Binder substitutions against precorrin-2 C(20)-methyltransferase

The target is precorrin-2 C(20)-methyltransferase from Bacillota.

Target sequence: MRGTFYGIGVGPGDPELLTVKAIKAIEAADVLIAPKTEKKDGSVALEIARPYLKKDIEIVYQVFPMVKDFADDTGAWEKNKAEILALLNAGRNVAFLTLGDPMFYSTYIYVFRLLEHEDVDIVTIPGVPAFAAIGSKVGRPIVEGNDVLAIIPGTANQERLEEVMAVASSAVIMKVYHNSAEIIDLLKRNNMAKDAVLVSRVGLDGERIIHDLETHENEKLNYLSTILARRN

Starting binder sequence: MKFRDLSPEEQAKIVIDLLESGNNPELLEQFLEYAKDGDVDGIVVAYLESKGIDVDEIPPEMIMDYALEFEQEMAERLQ

Backbone model:
Amino acid sequence: MRGTFYGIGVGPGDPELLTVKAIKAIEAADVLIAPKTEKKDGSVALEIARPYLKKDIEIVYQVFPMVKDFADDTGAWEKNKAEILALLNAGRNVAFLTLGDPMFYSTYIYVFRLLEHEDVDIVTIPGVPAFAAIGSKVGRPIVEGNDVLAIIPGTANQERLEEVMAVASSAVIMKVYHNSAEIIDLLKRNNMAKDAVLVSRVGLDGERIIHDLETHENEKLNYLSTILARRN
Amino acid sequence: MKFRDLSPEEQAKIVIDLLESGNNPELLEQFLEYAKDGDVDGIVVAYLESKGIDVDEIPPEMIMDYALEFEQEMAERLQ
């Protein structure tokens, strides 16, 4: 009858971090949705999953507009939604691949919201988020015991960063690229800088690991830089 | 093969050609700093910000997909 829509987390970069459930869903899919950029067909999630794709799998490319709120560009997202619904109504299983985990700062959240009130079966499959892969890669516990973990974008305003660091004993700070000096100073003031580690592009080309953040305070950092920090 | 595998000089030449150098010297200088390290994500972020786009509200995956497109464009220019 109607097909199922699968939202599939493919992890942060390393294809061996796909879950067994993700691989099985990819194998069961009739159609994959991938982003079509304005000039080229490109998808990091697709490249991560490529070792598990059927050779002749049908890929439908959709343009994902750069607007933050799909209400501001309902034309493009509404076209994407209509195309997905047509595939599902034709009885086809459709998979949407997303970097990391589908419910964690993802493009999938936009698609999920477009579909969640429609008469469709949606199955969302978790994936390894970047910060979890980082903790494992560097051999560093992220949070333990009664510690409180905060996960926050480094681009949040300073007042919000101060408030979070005052109460959390462990932090995952993402997108540390514009204001690394300010973030590192914040960590120092909260006794969280000593063993802090920054990893850029975990599991991907251009991966970088920085253990001594204080020597990099004024360095321009990659957009995908994440700090793991714990109060000492 | 990939943009980030090029020498800094090769990267700078391609960026200059792509940006129609001389029309936006501050943006070009910013791009060359990122290109020196092979940081294609940084180039994309700087470009989008120059267009007035608030990158902080964009899912990281979209930035990475544009970086992949930029790398493909640069690789084509080298052939």
């Amino acid at each position: 009858m109607r097909g199922t829509f699968y939202g599939i987390g493919v992890g942060p970069g390393d294809p061996e971090l796909l879950t067994v459930k993700a691989i099985k869903a990819i194998e069961a899919a009739d159609v994959l949705i991938a982003p079509k950029t304005e000039k080229k067909d490109g998808s990091v999630a697709l490249e991560i999953a490529r070792p598990y794709l059927k050779k002749d799998i049908e890929i439908v490319y959709q343009v994902f507009p750069m607007v933050k709120d799909f209400a501001d560009d309902t034309g493009a997202w509404e076209k994407n939604k209509a195309e997905i619904l047509a595939l599902l109504n034709a009885g086809r299983n459709v998979a949407f691949l997303t970097l990391g985990d589908p419910m964690f700062y993802s493009t999938y959240i936009y698609v999920f919201r477009l579909l969640e009130h429609e008469d469709v079966d949606i199955v969302t499959i978790p994936g390894v988020p970047a910060f979890a892969a980082i903790g494992s890669k560097v051999g560093r516990p992220i949070v333990e015991g009664n510690d409180v973990l905060a996960i926050i974008p480094g681009t949040a305003n300073q007042e919000r960063l101060e408030e979070v660091m005052a109460v959390a004993s462990s932090a995952v700070i993402m997108k540390v690229y514009h204001n690394s000096a300010e973030i590192i100073d914040l960590l120092k003031r909260n006794n969280m800088a000593k063993d802090a580690v920054l990893v850029s592009r975990v599991g991907l080309d251009g991966e970088r690991i920085i253990h001594d953040l204080e020597t990099h305070e004024n360095e321009k950092l990659n957009y995908l830089s994440t700090i793991l920090a714990r109060r000492n | 093969m990939k943009f980030r595998d090029l020498s800094p000089e090769e990267q700078a030449k391609i960026v200059i050609d792509l940006l129609e150098s001389g029309n936006n010297p501050e943006l070009l200088e910013q791009f060359l700093e990122y290109a020196k390290d092979g940081d294609v994500d940084g180039i994309v972020v700087a470009y989008l910000e120059s267009k007035g786009i608030d990158v902080d509200e964009i899912p990281p995956e979209m930035i990475m997909d544009y970086a992949l497109e930029f790398e493909q464009e640069m690789a084509e220019r080298l052939q």

All structures and binding effects here are computed predictions that only experiments could confirm.

The first candidate carries L68D in binder helix 4, and computed binding goes down. L68 rests against target G42 and S43, whereas the aspartate variant cannot be placed reliably on the target. A short, charged side chain is probably a poor replacement for leucine against this loop. The starting sequence remains the working design.

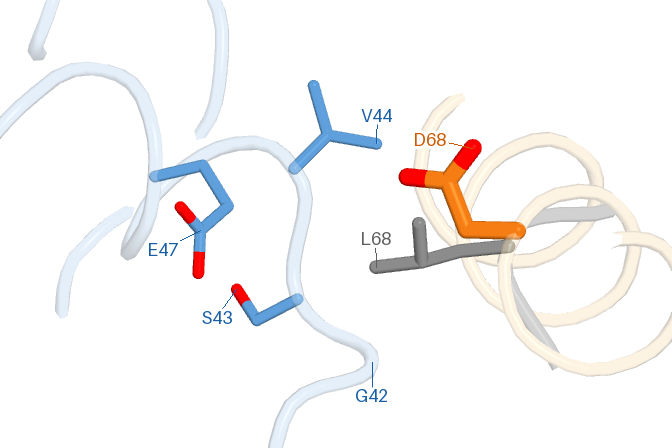
L68D beside target G42, S43 and V44, with the old side chain in gray, the new one in orange and target residues in blue. Throughout, dashed lines are the polar contacts of just the one model drawn; the text counts only contacts that most of the models share.

D39R and E57D, both in binder loops, are together predicted to be severely damaging. In the working design, D39 hydrogen bonds to target N222 and E57 forms a salt bridge with target K68. The candidate has no dependable bound structure. Either the charge reversal at 39 or the shorter reach at 57 could be responsible, and neither is kept.

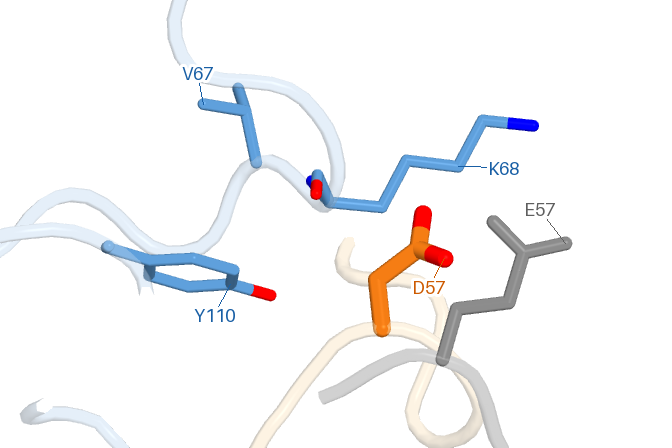
E57D near target V67, K68 and Y110, with the variant overlaid on the earlier pose.

With E61K in helix 4, computed binding drops sharply. Binder E61 lies against target T98 and L99, hydrogen bonding to T98 and to the backbone of L99. The variant's placement is uncertain, but a lysine side chain cannot accept hydrogen bonds as a carboxylate does, which may explain the loss. E61 stays.

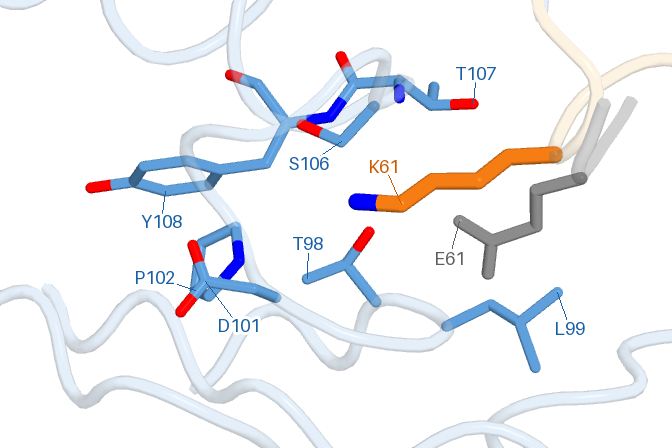
E61K superimposed on the earlier pose, among target T98, L99 and T107.

The next candidate combines R4W, in a loop near the binder's N terminus, with E61T, and is predicted to be damaging. It removes a potentially repulsive pairing of binder R4 with target R201, but yields no trustworthy complex. Threonine may be too short to reproduce the glutamate's bonds to target T98 and L99, although the tryptophan's effect cannot be separated out. Both substitutions are dropped.

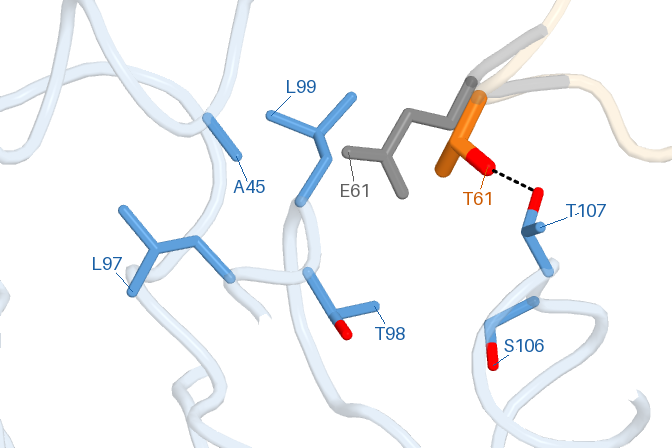
E61T with target L97, T98, L99 and T107.

D41E, in helix 3, is predicted to be tolerated, leaving binding about level. Like the aspartate, binder E41 forms a salt bridge with target R201 and a hydrogen bond to N222, though it loses the close packing against N222. Elsewhere, binder D65 gains contact with target S43. Either acid seems to serve here, and the working design retains D41.

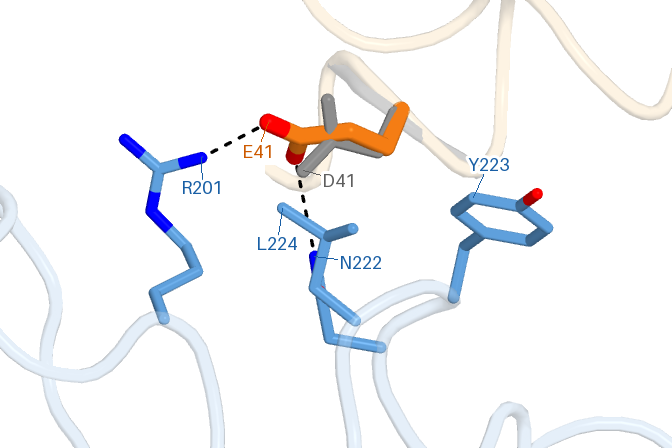
D41E next to target R201 and N222.

Pairing E57Y in the loop with E69Y in helix 4 sends computed binding steeply down. Binder E69 hydrogen bonds to target T37 and the K39 backbone while lying against K40, and binder E57 pairs with target K68. The new contacts cannot be assigned reliably. Trading two acids for bulky rings beside lysines plausibly costs both charge attraction and fit, and the candidate is set aside.

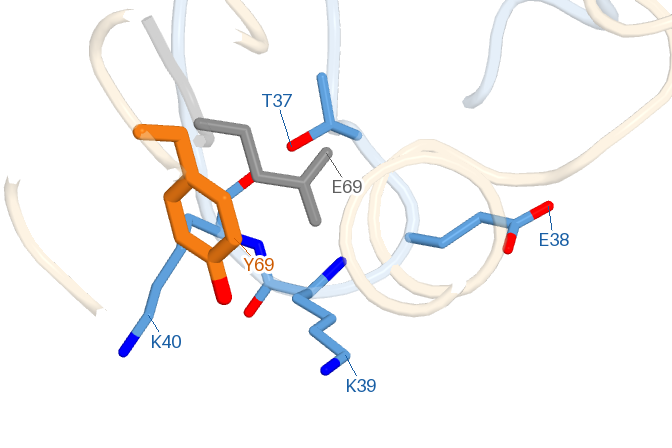
E69Y laid onto the earlier pose beside target T37, K39 and K40.

P60D and D65N, both in helix 4, are jointly predicted to be advantageous. Binder P60 touches target Y223, while D60 makes a salt bridge with target K175 and contacts L224. Binder N65 preserves the aspartate's hydrogen bond to the target V44 backbone, adds one to the P35 backbone, and settles against G42 and S43. An amide can donate a hydrogen bond as well as accept one, which may suit these backbone groups. Nearby, binder I53 gains contact with target V67, and binder D56 loses its backbone hydrogen bond to target K175. Neither substitution can take sole credit, and both enter the working design.

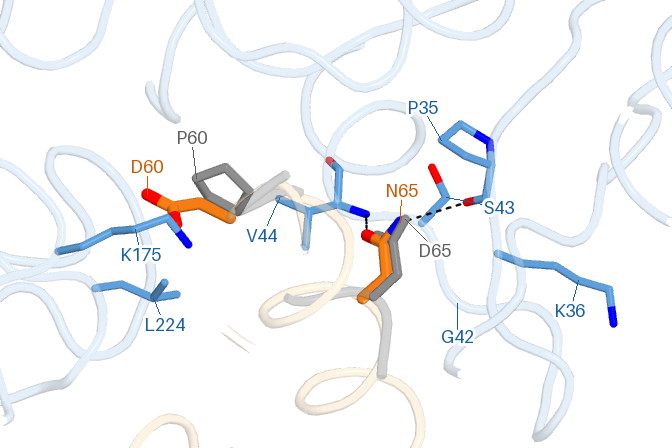
D65N and P60D with target P35, S43, V44, K175 and L224.

Computed binding goes up with Q72I, farther along helix 4. Both glutamine and isoleucine lean on target K40, but isoleucine may better match the hydrocarbon stretch of that lysine. Binder E73 also gains a salt bridge to K40, while binder E57 gains a backbone hydrogen bond to target Y110 and approaches the like-charged target D69. I72 is carried forward.

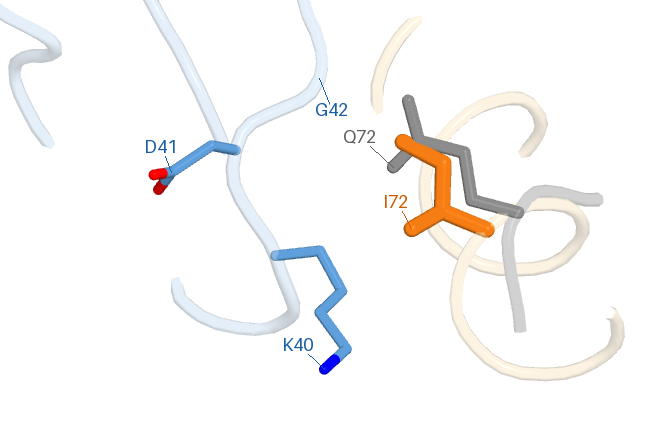
Q72I beside target K40, D41 and G42.

A candidate with the loop substitution I53V and the helix 4 substitutions E61Q and Y66S is predicted to be strongly damaging. Binder V53 still touches target V67. Q61 keeps the hydrogen bond to the target L99 backbone and adds one to that of L97, but loses those E61 now makes to T98 and T107. Binder Y66 lies against target T37, K39 and M66, whereas serine only grazes T37 and M66. Lost bonds at 61 and lost packing at 66 may both contribute. The working design is unchanged.

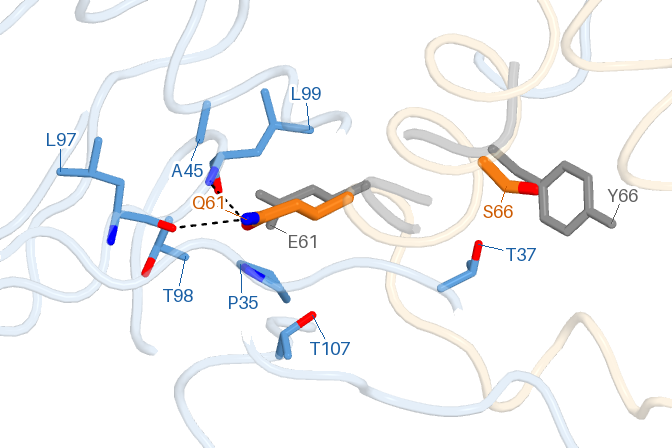
E61Q and Y66S among target T37, L97, T98, L99 and T107.

For D39Y with E61H, computed binding falls a long way. At this stage binder D39 contacts target Y223, and E61 bonds to target T98, T107 and the L99 backbone. No convincing bound arrangement emerges for the candidate. Histidine probably cannot reproduce the carboxylate's network, though the tyrosine may also contribute, and neither is retained.

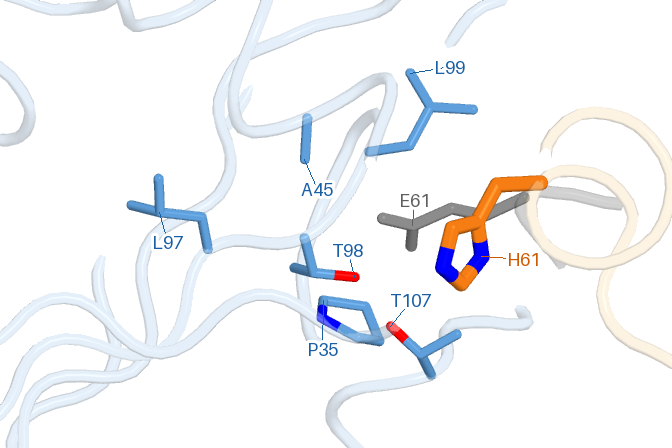
E61H overlaid on the earlier pose near target T98, L99 and T107.

The loop substitutions I53F and D54N, together with Y66K, are predicted to be advantageous. Where binder I53 reaches only target V67, phenylalanine spreads across M66, V67 and K68. Binder position 54 only brushes target K68 with either side chain. Binder K66 keeps the tyrosine's contact with target T37 but gives up K39 and M66, and binder D39 and D41 regain hydrogen bonds to target N222. Broader packing by the phenylalanine is a plausible cause, though it is not tested alone. All three join the working design.

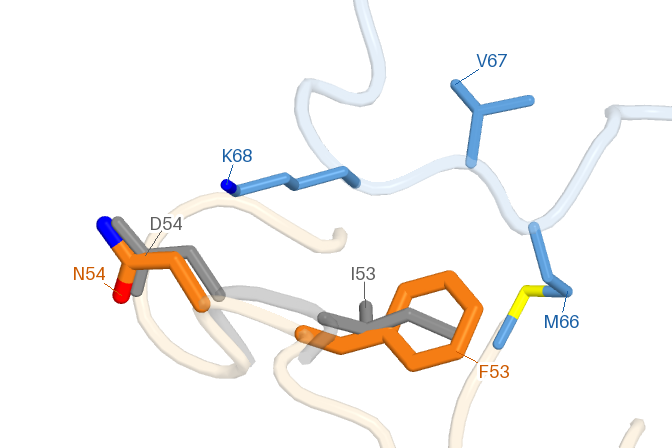
I53F and D54N alongside target M66, V67 and K68.

K66E and E76R, both in helix 4, bring computed binding down. Binder E66 adds a hydrogen bond to target T37 and contact with target M66, but R76 loses the glutamate's salt bridge to target K40 and finds no lasting partner. Binder E69 also loses its hydrogen bond to T37, and I72 its contact with K40. These losses appear to outweigh the gains, and the pair is not adopted.

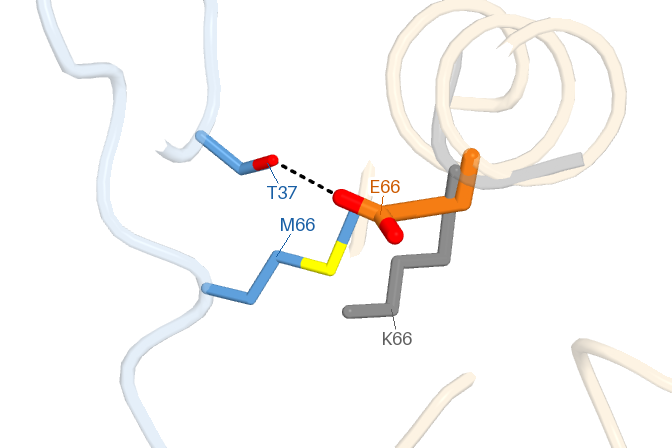
Binder K66E with target T37 and M66.

Combining L48V in helix 3, I58Q in the following loop and D60F in helix 4 is predicted to be highly damaging. Binder L48 and I58 both touch target M66, while D60 pairs with target K175 and now hydrogen bonds to Y223. The candidate's binding mode is unresolved, but thinner hydrophobic cover on M66 and removal of the salt bridge are reasonable explanations. None of the three is kept.

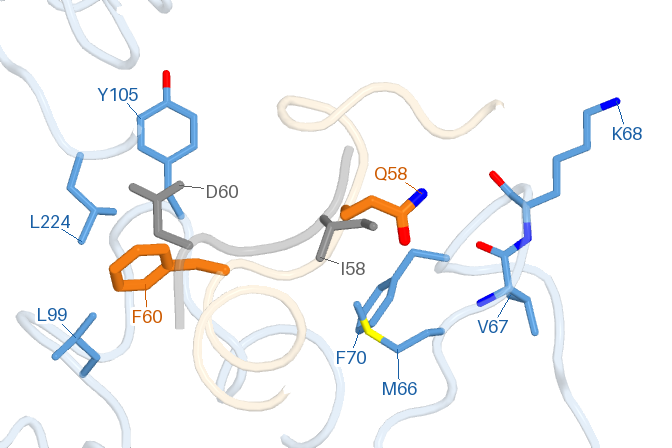
D60F and I58Q superimposed on the earlier pose, with target M66, F70, Y105 and L224.

Computed binding also goes far down with E49F in helix 3, D60N and E61F. Binder E49 makes only glancing contact with target Y177, whereas D60 and E61 hold the polar links to target K175, T98 and T107. Without a reliable model of the complex, removal of those two carboxylates is only the likeliest cause. The working design stands.

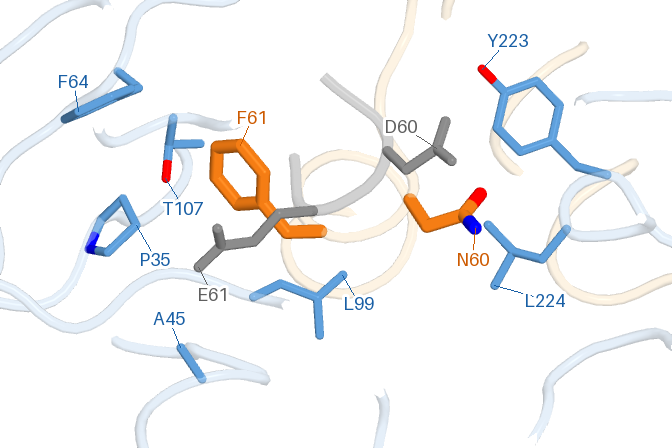
E61F and D60N laid onto the earlier pose near target L99, T107, Y223 and L224.

L6M in the N-terminal loop, I14V in helix 1 and E76R are predicted to be very damaging as a set. Binder positions 6 and 14 have no persistent target contact before or after. R76 trades the salt bridge with target K40 for a position near the like-charged K39, and binder M62 loses contact with target K36 and T37. This second decline involving E76R suggests that an acid is preferred there, though the other substitutions might disturb the binder's own fold. The set is discarded.

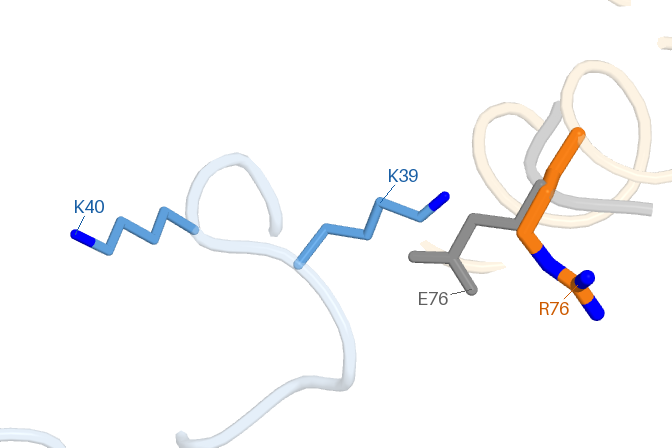
E76R near target K39 and K40.

With M62W alone, in helix 4, computed binding goes down heavily. The methionine nestles among target K36, T37, F64, F70 and T107, while tryptophan contacts only target M66. Binder F53 also loses target V67 and K68, and binder K2 its salt bridge to target D205. The rigid ring seems too large for a space that flexible methionine fills, and M62 stays.

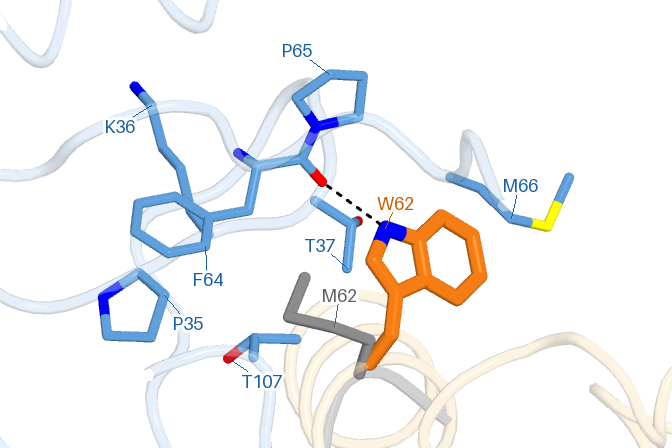
M62W among target K36, T37, F64, M66 and T107.

The best design overall carries I53F, D54N, P60D, D65N, Y66K and Q72I. It is predicted to bind far better than the starting sequence, with a confidently modelled interface.

Final binder sequence: MKFRDLSPEEQAKIVIDLLESGNNPELLEQFLEYAKDGDVDGIVVAYLESKGFNVDEIPDEMIMNKALEFEIEMAERLQ

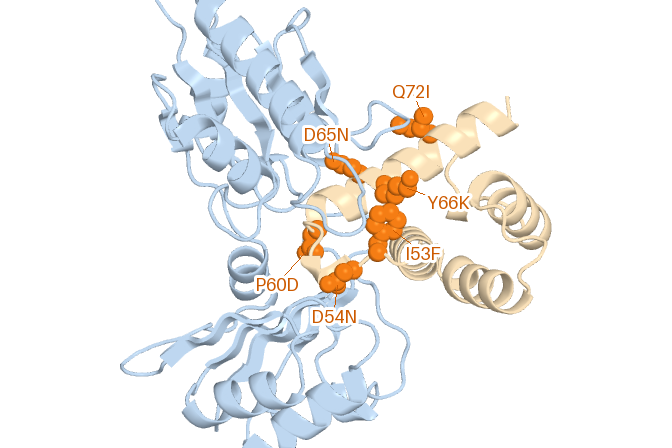
The whole final complex, with the target in pale blue, the binder in pale orange and side chains that differ from the start as orange spheres.

Against this target, the predictions favor an interface centered on binder helix 4. The clearest preferences are glutamate at 61, bonding to target T98, T107 and the L99 backbone, flexible methionine at 62, and nonpolar side chains at 68 and 72, against target G42 and S43 and against K40 respectively. Aspartate at 60, facing target K175, and asparagine at 65, facing the target P35 and V44 backbones, are favored as a pair. Acids at binder 69, 73 and 76 complement the target loop bearing K39 and K40.

Outside that helix, the favored design covers target M66 with hydrophobic L48, F53 and I58, although support for these, as for binder N54 and K66, comes from combined substitutions. Either acid at binder 41 can pair with target R201. The predictions argue against tryptophan at 62, aspartate at 68 and lysine at 61 and, less directly, against other replacements at 61, arginine at 76 or loss of the acids at 60 and 69.